Tuning a minibinder against a VPLPA-CTERM protein

The target is a VPLPA-CTERM protein sorting domain-containing protein from Alphaproteobacteria, possibly just one domain of it: MVPALAVVGLFGISADVQASTIITSQTFDTDPPLSATQEAGKWYTDRFAPAGFESEVFMGDERLAHTISEGDGATGRPSSFSSGFYNTQGRKFDTPGATRLSIDMFIASEFEDAGRIGGIWGTGVDETDAITSFPIIEFSDNAFQVWDGAAFQSVGTPTGFAFGEFANLAIEIVMGGAEINFSVNDELLLTAFNGSGTKTFANAILQNINTTDGVNRTIYFDNFEATAAAPIPLPAAGWLLLSAMGGLGIAARRRRKAA

The starting design is an 89-residue minibinder: SDDALDDLIESMRDAASEPGSKLFVVSVESDDALDDYLDIFLNGLDVDDVSFDGDVVTGTFRSPVDPSVRYDLYAARKDNTVYTFYQRR

Computed backbone of the complex, before any changes:
């Protein structure tokens, strides 16, 4: 009796990865396509364009070089906006249906003690396509900060953080839409309650934060990704595992598995 | 005036259940946090035609999904509370 159960169990335990639908995945091996106005499949201006947004070789690979210039300080911006608010220089990319946004961001040693640097924003919308939230991860004041819907929260740095390395920034709608998670290097740094009804991200924005007087800064980004979690029935491996753990009999055994 | 501000806030509340309308009411612990909240909303909505009149902000913006759809924005600050209301035009 019964080496056959072990064989069946091994066939059933292969990891099913959680399925997701890739909306876009960009490695910036070549210059990204740009637009001044909204256009699907292009990085379009978010209010005030950065001075540069192109592919550059950096640390042995092509990266997105997101550049702002000291000549683009707050002079000439509408007096109706604070200079700190409209110092954001960014480009948007439409991500219809996305529930996860992520980007690799190089945290340069020059960013130490350099105030608010930049990062990634999502534009959250509900099922009627109305804007409901703006989830944000940025590097600022030697740490990551997150917009939780009411305030910036300084959330520290992940385990093993160092200047001079890439950090992965991710924003995800989770728990069936009840929460928004903010992670750096796959470490959860904040969970925010999603009381505004955000269902998806209509776009992502890569931001570089200028100053009132102006600053020259390049942020290197890489590996932009937007995905949507597909609904997945309990996978066959999960059913087989539950049967093996819960039953003493052979109730879940699949005698008719392919040979 | 304070009466006009109170009337505007009450109008936002009365209209908030109408289709195509949203009201956000956020209390924050500091003046800096209030300024950040308003700045994030104006930047995130990508507001056109922004106008400030005391504690009131008005403007318009386009849907990020269908740019032919426009919204009228009204935001008001009273004490440490920001009222942000927009309504489909």
């Amino acid at each position: 009796m019964v080496p056959a159960l072990a064989v069946v169990g091994l066939f059933g335990i292969s990891a099913d990865v959680q399925a997701s639908t890739i909306i876009t995945s960009q490695t910036f091996d070549t210059d990204p396509p740009l637009s001044a106005t909204q256009e699907a499949g292009k990085w379009y201006t978010d209010r005030f364009a950065p001075a540069g947004f192109e592919s550059e070789v950096f640390m042995g690979d092509e990266r997105l070089a997101h550049t702002i210039s000291e000549g683009d300080g707050a002079t000439g911006r509408p007096s109706s906006f604070s200079s700190g608010f409209y110092n954001t220089q960014g480009r948007k990319f439409d991500t219809p249906g996305a529930t996860r946004l992520s980007i690799d961001m190089f945290i340069a040693s020059e960013f130490e003690d350099a105030g608010r640097i930049g990062g990634i924003w999502g534009t959250g919308v509900d099922e009627t396509d109305a804007i409901t939230s703006f989830p944000i991860i940025e590097f600022s004041d030697n740490a990551f900060q997150v917009w939780d819907g009411a305030a910036f929260q300084s959330v520290g740095t992940p385990t093993g953080f160092a200047f001079g390395e890439f950090a992965n920034l991710a924003i995800e709608i989770v728990m069936g839409g009840a929460e928004i998670n903010f992670s750096v290097n796959d470490e959860l740094l904040l969970t925010a309650f999603n009381g505004s009804g955000t269902k998806t991200f209509a776009n992502a924005i890569l931001q570089n934060i200028n100053t009132t007087d102006g600053v020259n800064r390049t942020i290197y980004f890489d590996n932009f990704e937007a995905t949507a979690a597909a609904p997945i029935p309990l996978p066959a491996a999960g059913w087989l595992l539950l049967s093996a753990m819960g039953g003493l009999g052979i109730a879940a055994r699949r005698r008719r598995k392919a040979a | 005036s304070d009466d006009a501000l109170d009337d505007l806030i009450e109008s936002m509340r009365d209209a908030a259940s109408e289709p195509g309308s949203k009201l956000f009411v956020v209390s924050v612990e500091s003046d800096d946090a209030l300024d950040d909240y308003l700045d994030i909303f104006l930047n995130g909505l990508d507001v056109d035609d922004v106008s400030f009149d005391g504690d009131v902000v008005t403007g318009t913006f386009r849907s990020p999904v269908d740019p032919s759809v426009r919204y009228d924005l009204y935001a008001a600050r009273k004490d440490n509370t920001v009222y942000t209301f927009y309504q489909r035009r």

The site combines strands bearing the target's Trp121, Ile136, Trp147 and Phe152 with loops bearing its Phe85, Ile131 and Phe134. The binder lays its second helix across this largely hydrophobic surface, with its Ile40 among the aromatic rings. Every structure and every verdict on binding here is computed, not measured. Each trial mutates the incumbent, the best binder so far, and is judged against it.

Would you expect p.Phe24Val/p.Asp36Glu/p.Leu42Met to help this binder engage the target?

Result: No, it should hinder engagement severely. In the binder's first strand, Phe24 rests on target Thr132, which the shorter valine only grazes. In the second helix, Met42 loses leucine's contact with target Phe85, although Glu36 keeps target Trp147 and adds Phe152. Binder Asp46 also loses its salt bridge to target Lys92. Thinner packing may be responsible, but no single mutation can be blamed.

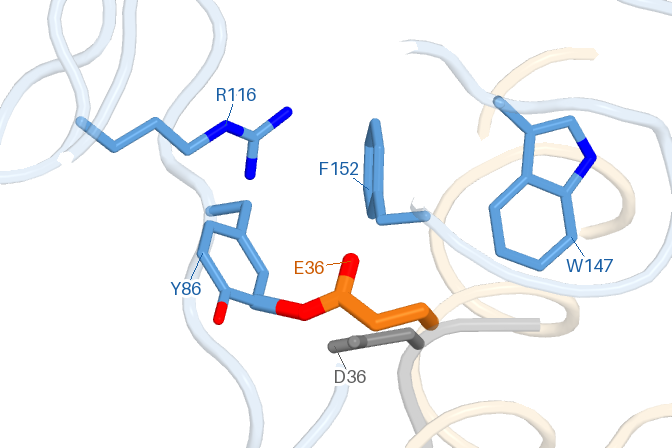
The p.Asp36Glu site, with the old side chain gray, the new one orange, and target residues, including Trp147 and Phe152, blue. Each close-up shows one of several predicted models, with close polar atoms joined by dashes; the text follows the consensus of the predictions, so the two can differ.

Does p.Tyr86Leu do anything to binding at all?

Result: Yes, it greatly weakens predicted binding. Tyr86, in the binder's fifth strand, hydrogen-bonds to the backbone of target Ile131. Leucine has no hydroxyl and scarcely reaches that residue. Contacts shift elsewhere too, including loss of the salt bridge to target Lys92, so the missing hydrogen bond may not be the explanation.

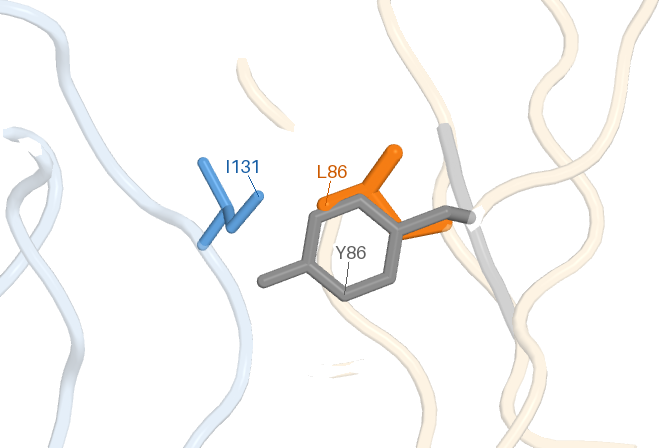
The p.Tyr86Leu site by target Ile131, with the old binder laid onto the new pose.

Is binding gained or reduced with p.Ala33Val/p.Asp36Asn/p.Leu42Val?

Result: Reduced, in the prediction. All three sit in the second helix. Val33 gains packing on target Ala151, and Val42 keeps target Phe85 while adding a backbone hydrogen bond to target Arg47. Asn36, however, largely slips off target Trp147. That loss may outweigh the gains, though the trial cannot separate them.

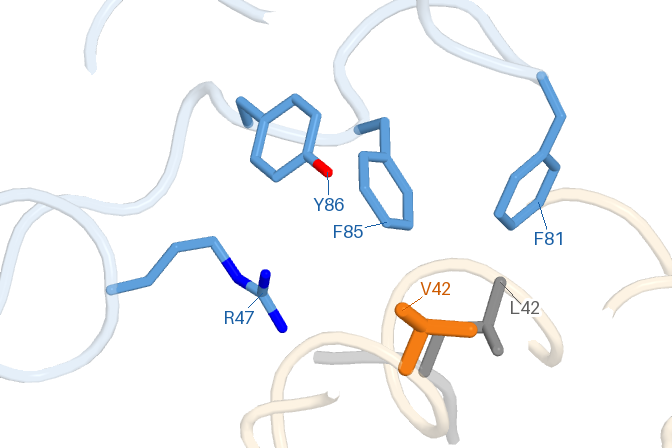
The p.Leu42Val site with target Arg47, Phe81, Phe85 and Tyr86.

Is p.Asn43Ser bad news for binding?

Result: No, it is predicted to be good news, and the variant becomes the incumbent. Asn43, in the second helix, packs on target Phe85 and Trp121 and hydrogen-bonds to target Thr88. Serine keeps only Trp121 and gains a backbone hydrogen bond to target Arg47. A smaller polar side chain plausibly lets the helix settle more comfortably.

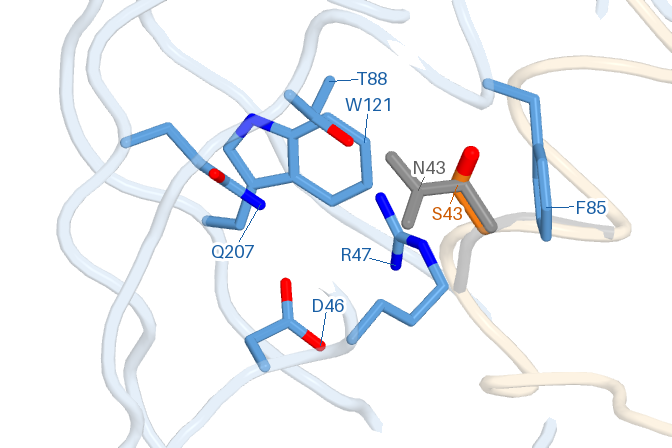
The p.Asn43Ser site with target Arg47, Phe85, Thr88 and Trp121.

Which word fits the binding of the p.Tyr86Trp variant, stronger or weaker?

Result: Weaker, as modelled. In the incumbent, Tyr86 packs on target Ala130 and bonds to the backbone of target Ile131. Tryptophan trades both for packing on Ile131, and binder Leu42 loses target Phe81. Like leucine, it may be a poor substitute beside this loop, even though it makes contact.

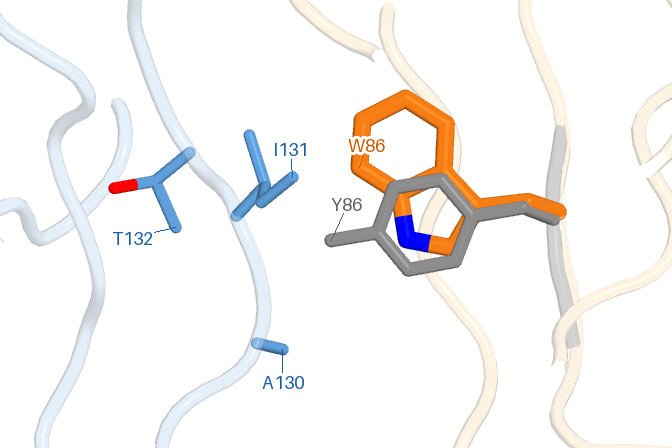
The p.Tyr86Trp site with target Ala130, Ile131 and Thr132.

If we introduce p.Phe24Gln, should we expect the binder to improve?

Result: No, expect a decline. Glutamine still packs on target Thr132 and even hydrogen-bonds to its backbone, while binder Tyr37 loses target Ala150. This strand position probably prefers a hydrophobic side chain, since one hydrogen bond may not repay the cost of pulling an amide out of water.

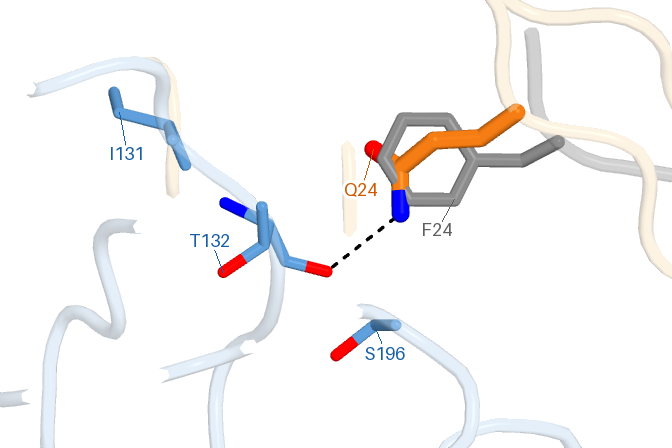
The p.Phe24Gln site with target Ile131, Thr132 and Ser196.

Would you expect p.Pro64Gly to help the binder engage?

Result: No, it should hinder engagement. Pro64 sits in a binder loop, its ring against target Thr123, Ile131 and Ala202. Glycine retains the backbone hydrogen bond to target Gln38 but none of that packing. Proline likely both fills this spot and stiffens the loop.

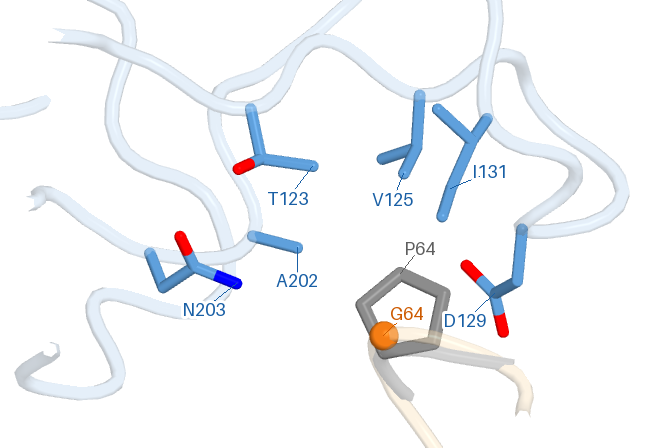
The p.Pro64Gly site with target Thr123, Ile131 and Ala202.

Does p.Ser43Asn/p.Gly44Ala/p.Asp46Asn do anything to binding?

Result: Yes, it is predicted to weaken it sharply. Asn43 regains target Thr88 but drops the bond to target Arg47. Ala44 packs on target Phe134, and both residues make backbone hydrogen bonds to target Lys92. In the following loop, neutral Asn46 escapes repulsion from the target's own Asp46 but forfeits the Lys92 salt bridge. These mutations undo the earlier gain at position 43 and may crowd the helix, though their shares are unknown.

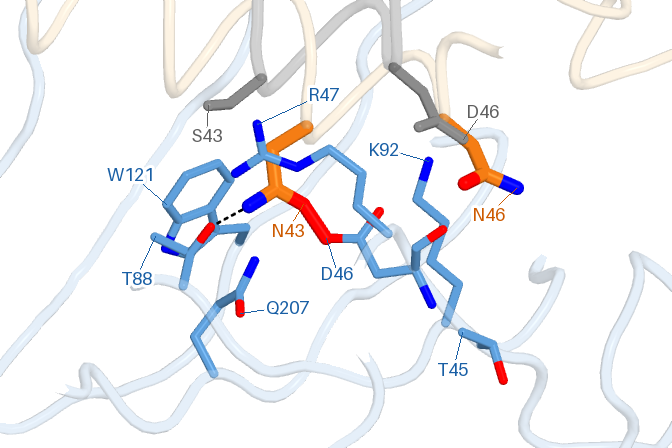
The p.Ser43Asn and p.Asp46Asn sites with target Asp46, Arg47, Thr88, Lys92 and Trp121.

Is binding gained or reduced with p.Phe24Leu/p.Leu45Trp/p.Asp46His?

Result: Reduced, by the calculation. Leu24 keeps target Thr132, and Trp45, in the second helix, meets the same target Ile131 and Phe134 as leucine. His46 swaps the salt bridge to target Lys92 for hydrogen bonds to target Asp46. Meanwhile, binder Glu29 approaches the like-charged target Asp148. Tryptophan's bulk may nudge the binder out of place, but it is not tested alone.

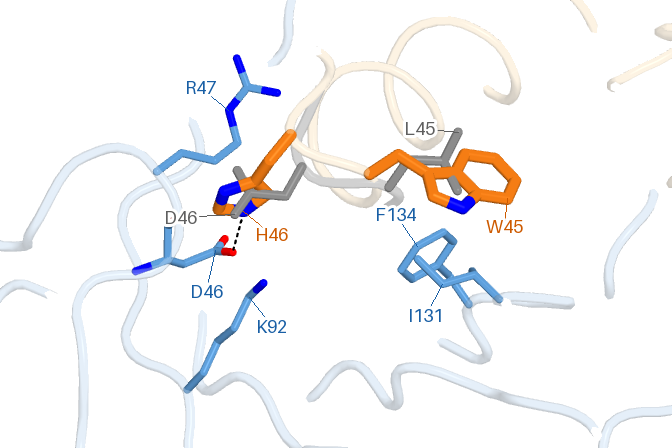
The p.Asp46His and p.Leu45Trp sites with target Asp46, Arg47, Lys92, Ile131 and Phe134.

Is p.Asp7Ala/p.Phe41Trp/p.Tyr86Thr bad news for binding?

Result: No, the prediction is good news, and all three mutations enter the incumbent. Position 7, in the first helix, makes no lasting target contact before or after. In the second helix, Trp41 keeps phenylalanine's contact with target Phe134 and extends to target Thr132. Thr86 gives up tyrosine's contacts altogether, so that hydrogen bond is dispensable here. The broader ring at 41 could explain the gain, perhaps using room freed at 86, but the credit belongs to the set.

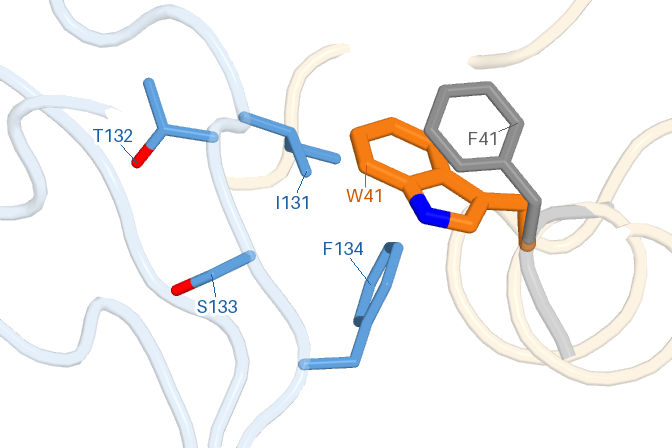
The p.Phe41Trp site with target Ile131, Thr132, Ser133 and Phe134.

Is binding stronger or weaker in the p.Leu45Ala variant?

Result: Stronger, as computed, so this is the new incumbent. Leucine packs on target Ile131 and Phe134, which alanine merely brushes. Elsewhere, binder Phe24 gains target Ser196, Ala33 gains target Ala151 and Asp36 gains target Phe152, while binder Tyr37 and Asp39 shed some contacts. Removing bulk seems to let the helix reseat, which also fits the decline of the variant carrying Trp45.

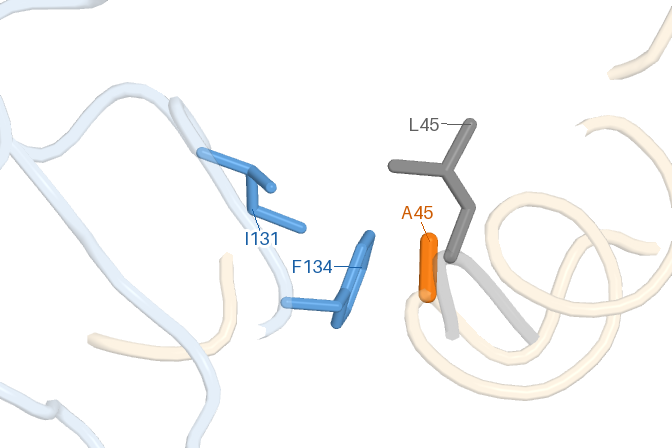
The p.Leu45Ala site with target Ile131 and Phe134.

If we introduce p.Leu38Asp/p.Ser43Asp/p.Gly44Phe, should we expect improvement?

Result: No, expect a steep decline. In the incumbent's second helix, Leu38 makes no stable target contact, Ser43 packs on target Thr88, and the Gly44 backbone bonds to target Lys92. The variant cannot be placed reliably, so its contacts are unknown. Two added charges and a large ring in place of glycine could spoil either the fit or the binder's fold.

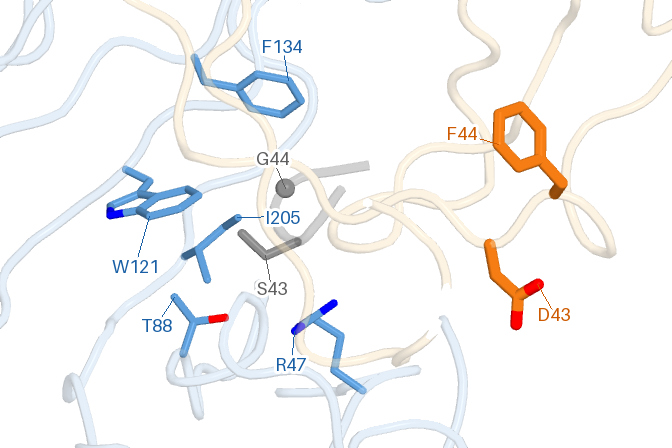
The p.Ser43Asp and p.Gly44Phe sites, laid onto the earlier design's pose, with target Arg47, Thr88, Trp121, Phe134 and Ile205.

Would you expect p.Phe24Leu alone to help engagement?

Result: No, predicted engagement is about the same, and the incumbent keeps Phe24. Leucine packs on target Thr132 and Ser196 just as phenylalanine does. Together with the glutamine result, this suggests that the position needs hydrophobic bulk but not necessarily an aromatic ring.

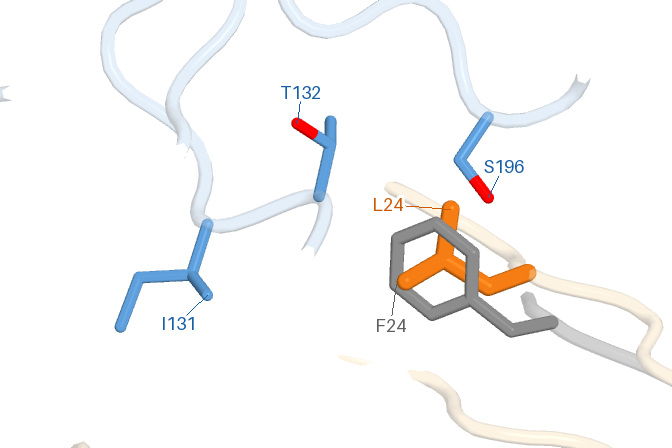
The p.Phe24Leu site with target Ile131, Thr132 and Ser196.

Does p.Val47Thr do anything to binding?

Result: Not really, it is neutral in the model, and the incumbent stands. Valine and the similarly shaped threonine both lie at the very edge of contact with target Tyr86. This binder loop position is probably too peripheral for an added hydroxyl to matter.

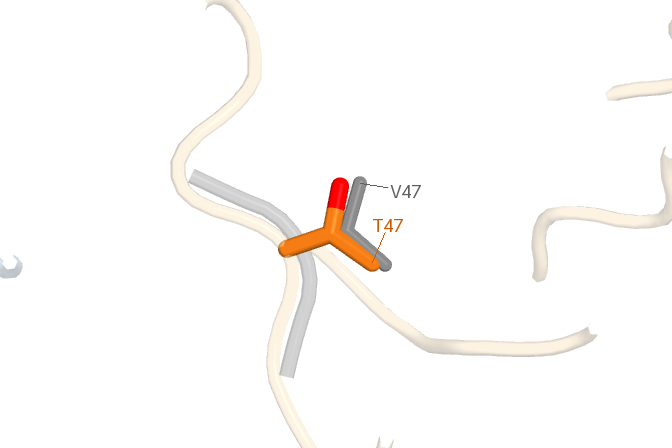
The p.Val47Thr site, with no target residue close enough to be drawn.

The best design overall carries p.Asp7Ala/p.Phe41Trp/p.Asn43Ser/p.Leu45Ala/p.Tyr86Thr. It is predicted to bind far better than the start, with a confidently modelled interface.

Its sequence is: SDDALDALIESMRDAASEPGSKLFVVSVESDDALDDYLDIWLSGADVDDVSFDGDVVTGTFRSPVDPSVRYDLYAARKDNTVYTFTQRR

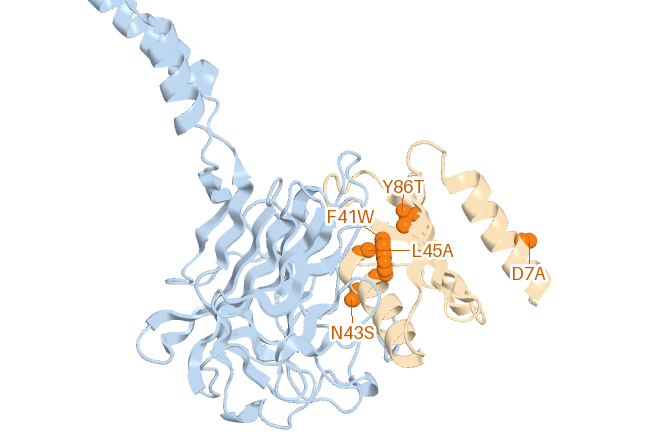
The whole final complex, with the target pale blue, the binder pale orange, and side chains that differ from the start as orange spheres.

For this target, the predictions favor a hydrophobic core of contacts flanked by small residues. Binder Ile40, never varied, sits against target Trp121, Phe134, Ile136, Trp147 and Phe152, with binder Asp36 and Tyr37 also on Trp147. Binder Trp41, adopted together with Ala7 and Thr86, covers target Ile131 and Phe134. On either side, the predictions favor phenylalanine or leucine at binder position 24, against target Thr132, and proline at 64, against target Thr123, Ile131 and Ala202.

At the end of the binder's second helix, they favor serine at 43 and alanine at 45. Binder Gly44 and Asp46 are prudent to keep, though they are changed only in combinations and the best design lacks the Asp46 salt bridge. The predictions discourage bulk at positions 43 to 45, glutamine at 24, glycine at 64, and leucine or tryptophan at 86. An extra hydrogen bond appears to count for less here than a helix that sits comfortably.